Mutations in a nanobody designed against a Lactobacillus LysR family regulator

The target is a LysR family transcriptional regulator from Lactobacillus, possibly a single domain of it. Its site is mostly helical and mixes hydrophobic, polar and charged side chains.

Target sequence: MNFKQLNYFLVVAEEGQITSAAKRLFVGQPALSYQLKQLEEELGAKLFIRQPYGIELTEAGKKLRDYAGQILTLAKNVQTEITELDRGDSFCGHDRHGRRGSGQSQRDRDQ

Starting nanobody: QVQLQESGGGLVQPGGSLRLSCAASGTDVGSNSMGWYRQAPGKERELVASIYYFDLTGYAESVEGRFTISRDNVKNTLYLQMNSLKPEDTAMYYCRDFRSGSWGQGTQVTVSS

Predicted complex (target, then binder):
Amino acid sequence: MNFKQLNYFLVVAEEGQITSAAKRLFVGQPALSYQLKQLEEELGAKLFIRQPYGIELTEAGKKLRDYAGQILTLAKNVQTEITELDRGDSFCGHDRHGRRGSGQSQRDRDQ
Amino acid sequence: QVQLQESGGGLVQPGGSLRLSCAASGTDVGSNSMGWYRQAPGKERELVASIYYFDLTGYAESVEGRFTISRDNVKNTLYLQMNSLKPEDTAMYYCRDFRSGSWGQGTQVTVSS
């Protein structure tokens, strides 16, 4: 499981169709499907339900969506904090709200 | 209401550089998937660069290695750095918020010898 697969999963969940997700990700649809299948095999669960009009998340898929948002946010926060320490910015401007982390689940809902 | 405003276009010589900006309101650039499209005269609008969660990026083959998409969450602004510009890059450039489907008005980039 890696950040690329989590991003692919989140984009597919947002689009509701693999074809439109593949276009937005600049990848071939077979390559996108392969990565999602590898993710499902590693997790030992199906993440999507195929429907006549697109795809929906399974219960496992809904759980992964919530966690994937948090994982990607924490990774970005760690990267940002380390960069700020390396630049010496950590002693300046710490009074801002860290609401970037608090909004990830809400932003996964978008709309 | 999502509003997107592009700027930074202009006339440039082949091999030159431009940086486009897309100022956003009504959406959070830092948390949304966004992209840059272009439309040349007589052609369909095409996606050239996209940015996703954790700043995962994607590029059309025709611009990969020359264009860089980025964003500034404090300024709520999306950017497209365009280097090594070619005449075939001449187009109207648009930013898009994928969540809302909203478009900006576009900014013209002209690369002429």

All structures and effects described here are computed predictions, not measurements. Numbering is sequential along each chain, and residues belong to the nanobody unless marked as the target's. Each trial is compared with the parent sequence, the best design so far. The first parent is the starting nanobody, which the model cannot place reliably on the target.

Trial 1. Phe54Asp, in CDR2, is predicted to bind more weakly. A small carboxylate replaces an aromatic ring, but neither design docks convincingly, so contacts cannot explain the loss.

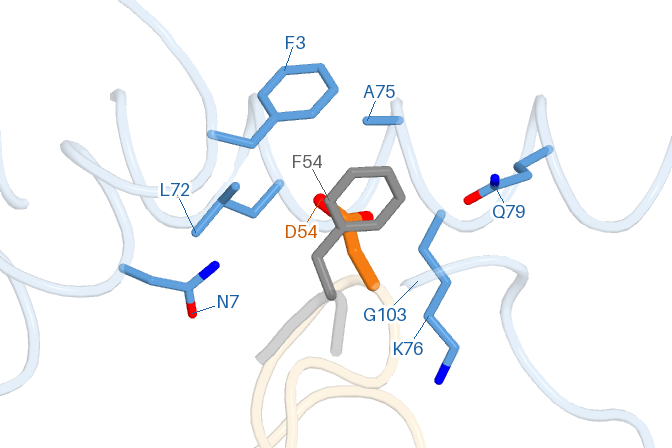
Phe54Asp near target Phe3, Ala75, Lys76 and Gln79, with the old side chain gray, the new one orange and target residues blue. In every panel, a dashed line is a polar contact in that particular model; the discussion ignores those that don't recur across predictions.

Trial 2. Asp55Tyr, in CDR2, leaves predicted binding unchanged. Exchanging a negative charge for a ring leaves the placement uncertain, and the mutation is dropped.

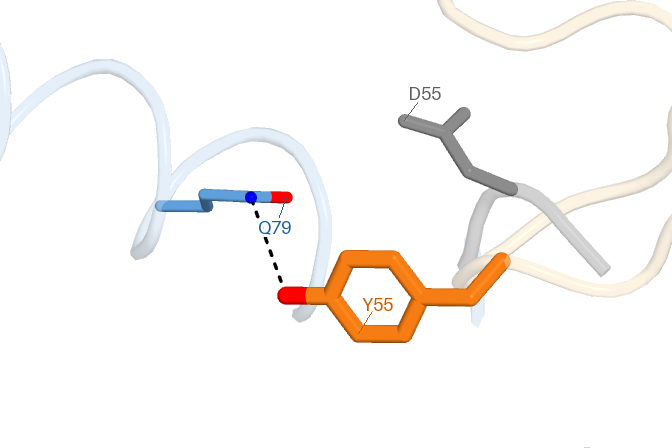
Asp55Tyr and target Gln79, with the old binder overlaid on the new pose.

Trial 3. Asp55Gln + Arg99Lys, in CDR2 and CDR3, comes out level in the prediction. Gln55 only grazes target Gln79, as Lys99 does target Glu14. Neither mutation is kept.

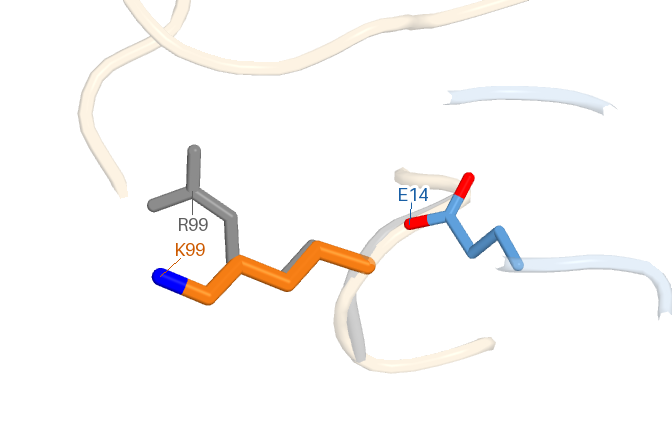
Arg99Lys and target Glu14, with the old binder overlaid on the new pose.

Trial 4. With Leu56Phe, in CDR2, predicted affinity increases. The nanobody now adopts a defined pose, with Phe56 against target Lys4. A broad ring may cover the hydrocarbon part of that lysine better than leucine does. This variant becomes the parent sequence.

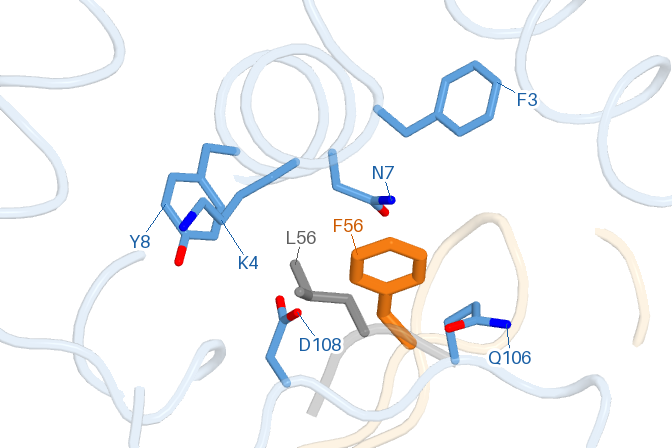
Leu56Phe near target Phe3, Lys4, Asn7 and Tyr8.

Trial 5. Asp28Ile, in CDR1, makes no difference to predicted binding. Neither side chain keeps a lasting contact with the target, and Asp28 stays.

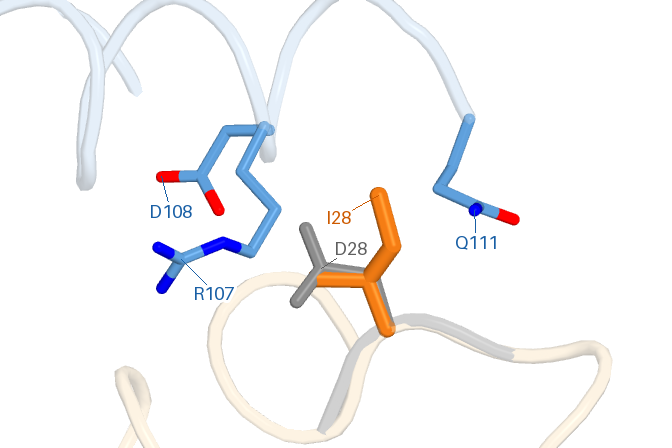
Asp28Ile with target Arg107, Asp108 and Gln111, the old binder overlaid on the new pose.

Trial 6. Phe98Leu, in CDR3, is less likely to bind, by the model. Phe98 rests against target Arg24, whereas the leucine variant has no dependable pose. An aromatic face can associate with arginine's flat, charged end in a way leucine cannot, which may explain the loss.

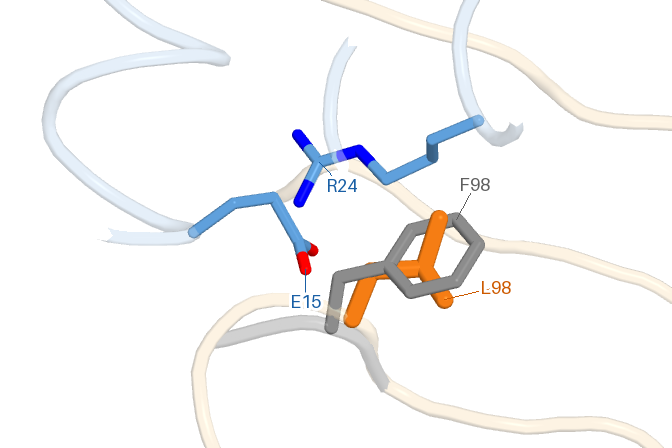
Phe98Leu with target Glu15 and Arg24, the variant overlaid on the earlier pose.

Trial 7. Gly58Phe, in CDR2, comes out behind in the prediction. Gly58 just brushes target Phe26, and with the added ring the placement becomes uncertain. There may be little room for a side chain here, or the backbone may need glycine's flexibility.

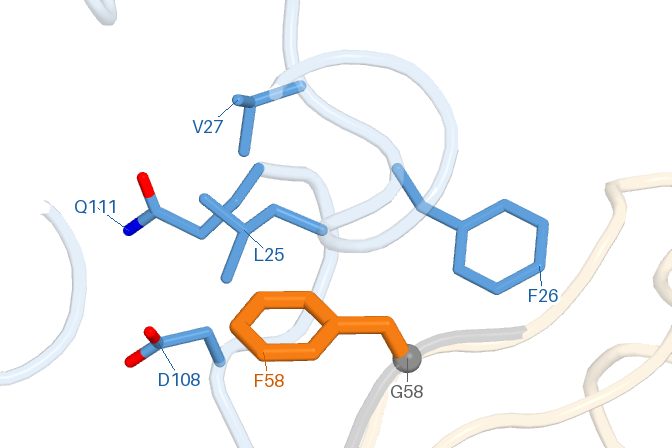
Gly58Phe with target Leu25, Phe26 and Val27, the variant overlaid on the earlier pose.

Trial 8. Phe54Thr leaves predicted affinity about the same. Phe54 lies against target Phe3, Ala75, Lys76 and Gln79, while Thr54 only skims target Asn7 and Leu10 in a shifted pose. Ser33 switches its hydrogen bond from target Arg24 to Glu14, Tyr52 moves from target Asn7 and Leu25 to Val11, and Phe56 reaches target Asn7. This rearrangement may compensate for the missing ring. Phe54 is retained.

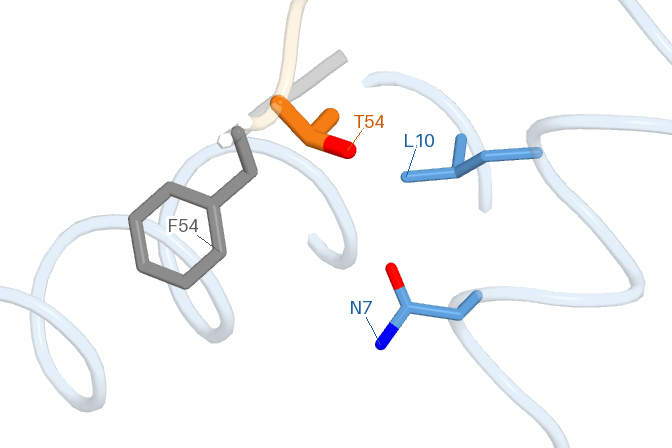
Phe54Thr with target Asn7 and Leu10, the old binder overlaid on the new pose.

Trial 9. Phe56Ser reduces predicted binding. The contact with target Lys4 goes, along with any well-defined pose. Since both leucine and serine fare worse than phenylalanine, this position seems to favor a large, flat side chain.

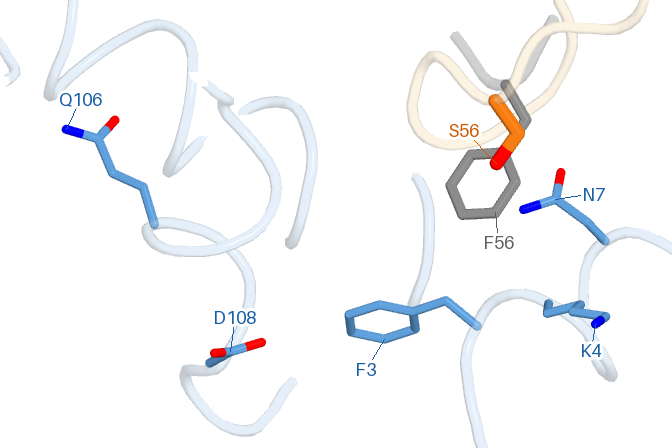
Phe56Ser near target Phe3, Lys4 and Asn7.

Trial 10. Ser31Gly + Tyr52Phe, in CDR1 and CDR2, is predicted to bind far more tightly. Position 31 has no persistent target contact before or after. Tyr52 touches target Asn7 and Leu25, whereas Phe52, in a shifted pose, meets target Val11, Arg24 and Leu25. Phe56 gains target Asn7, and framework Ala60 gains target Phe26. The improvement comes even though Ser33 loses its hydrogen bond to target Arg24 and Arg96 approaches that like charge. Removing the hydroxyl may suit the largely nonpolar patch, but the two mutations' contributions cannot be separated. Both enter the parent sequence.

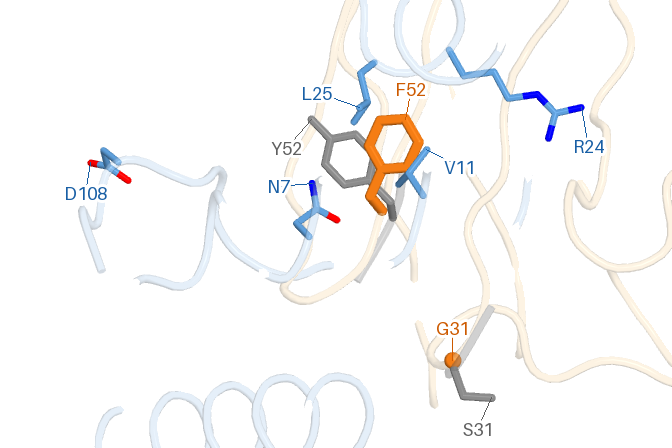
Ser31Gly + Tyr52Phe with target Asn7, Val11, Arg24 and Leu25.

Trial 11. With Phe52Val, predicted affinity decreases. Valine keeps target Val11 and Leu25 but no longer reaches Arg24. As the pose moves, Ser33 meets target Arg24, Ser50 replaces Ala60 against target Phe26, and Arg96 leaves the nearby positive charge. These changes apparently do not make up for a ring that spans the patch.

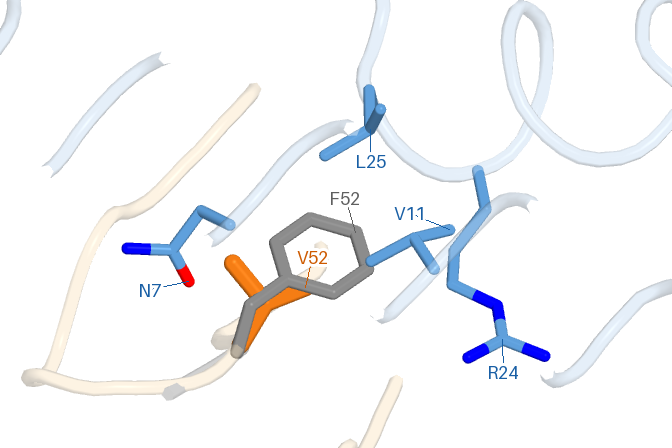
Phe52Val with target Asn7, Val11, Arg24 and Leu25.

Trial 12. Tyr53Phe, in CDR2, leaves predicted binding essentially unchanged. Both residues touch target Leu10 and Leu72 and make a backbone hydrogen bond to target Asn7. Phenylalanine gives up the contact and hydrogen bond with target Glu14 but gains target Val11, perhaps an even trade. The parent keeps Tyr53.

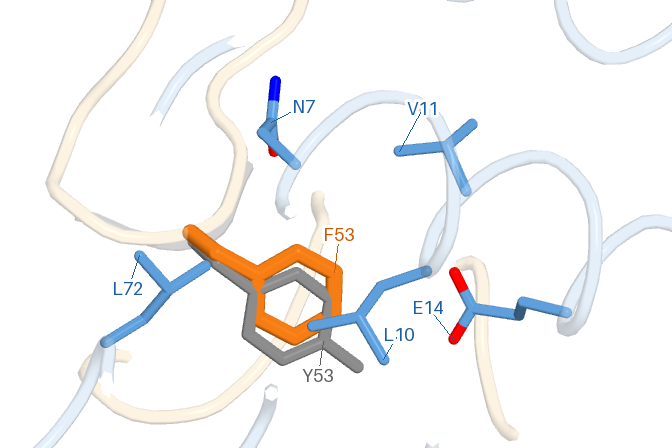
Tyr53Phe with target Asn7, Leu10, Val11, Glu14 and Leu72.

Trial 13. Tyr53His comes out ahead in the prediction. Histidine keeps the contacts with target Leu10 and Leu72 and the hydrogen bond to target Glu14, while the pose shifts and the backbone bond to target Asn7 is lost. The smaller polar ring may fit better between the leucines and the carboxylate, though the contacts alone do not explain the gain. His53 is carried forward.

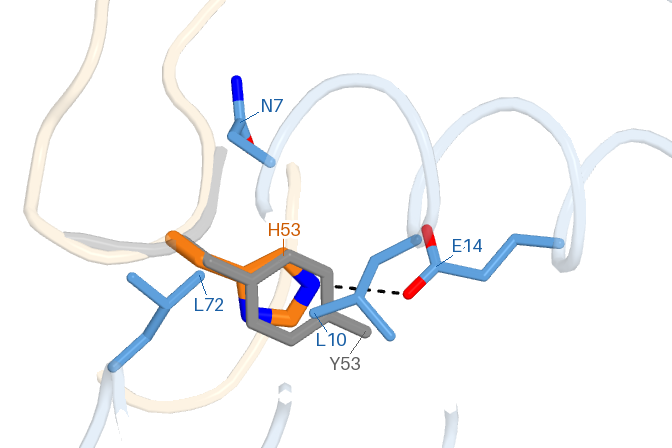
Tyr53His with target Asn7, Leu10, Glu14 and Leu72.

Trial 14. Tyr59Ser, in CDR2, has no clear effect on predicted affinity. The pose moves, but both residues make only glancing contact with target Phe26, suggesting that the ring adds little. The mutation is not kept.

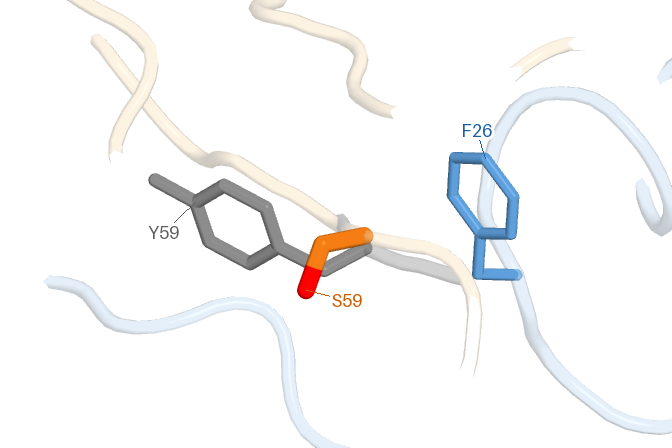
Tyr59Ser and target Phe26, with the old binder overlaid on the new pose.

Trial 15. Asp28Ile, now in the current parent sequence, again comes out level in the prediction. The position still makes no stable target contact, and Asp28 remains.

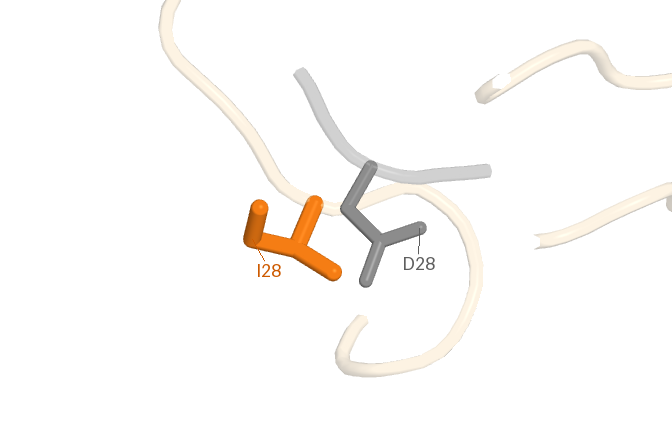
Asp28Ile, with no target residue close enough to be drawn.

Trial 16. Ser33Gly, in CDR1, improves predicted binding. Ser33 only grazes target Glu14, and glycine has no lasting contact. Elsewhere, Ser50 now lies against target Phe26 and His53 against target Asn7, so removing the side chain may let CDR2 settle closer. This variant becomes the parent sequence.

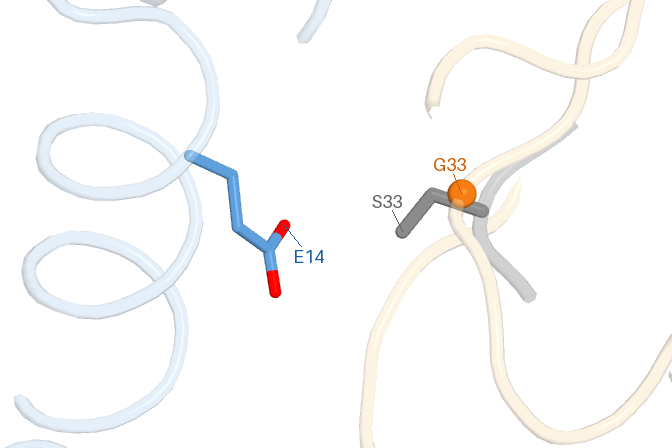
Ser33Gly and target Glu14.

Trial 17. Gly58Asn + Phe98Leu is predicted to bind far more weakly. In the parent, Gly58 skims target Leu25 and Phe26, and Phe98 covers target Arg24, but the variant cannot be placed reliably. Each position has already fared worse when mutated alone, so both may contribute. The parent is unchanged.

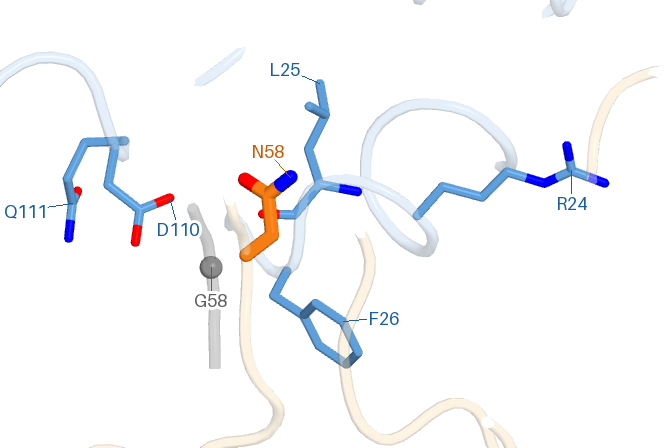
Gly58Asn with target Arg24, Leu25 and Phe26.

The best design is that of trial 16, carrying Ser31Gly + Ser33Gly + Tyr52Phe + Tyr53His + Leu56Phe. It is predicted to bind far more tightly than the start, and its interface is modelled with confidence.

Final nanobody: QVQLQESGGGLVQPGGSLRLSCAASGTDVGGNGMGWYRQAPGKERELVASIFHFDFTGYAESVEGRFTISRDNVKNTLYLQMNSLKPEDTAMYYCRDFRSGSWGQGTQVTVSS

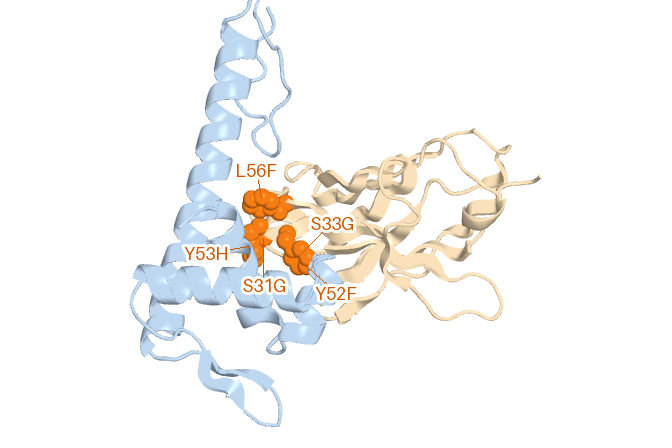
The final complex, with the target pale blue, the nanobody pale orange and side chains that differ from the start as orange spheres.

The predictions favor an interface carried by CDR2 rings: Phe52 across target Val11, Arg24 and Leu25, Phe56 along target Phe3, Lys4 and Asn7, and a compact polar ring, His53, touching target Leu10 and Leu72 and hydrogen bonding to target Glu14 and, through backbone, Asn7. In CDR3, they favor aromatic Phe98 against target Arg24.

Phe54 lies on target Phe3, Ala75 and Lys76, though threonine is tolerated in an earlier parent. Asp55 forms a salt bridge with target Lys76, a pairing not tested in the final pose. Leu47, Ser50 and Ala60 gather around target Phe26, with Leu47 also touching target Arg24 and Ser50 hydrogen bonding to its backbone.

Glycine is favored at 33 and 58, while the mutations tried at 28 and 59 matter little. The predictions argue against smaller, nonaromatic side chains at 52, 56 and 98, aspartate at 54 and added bulk at 58.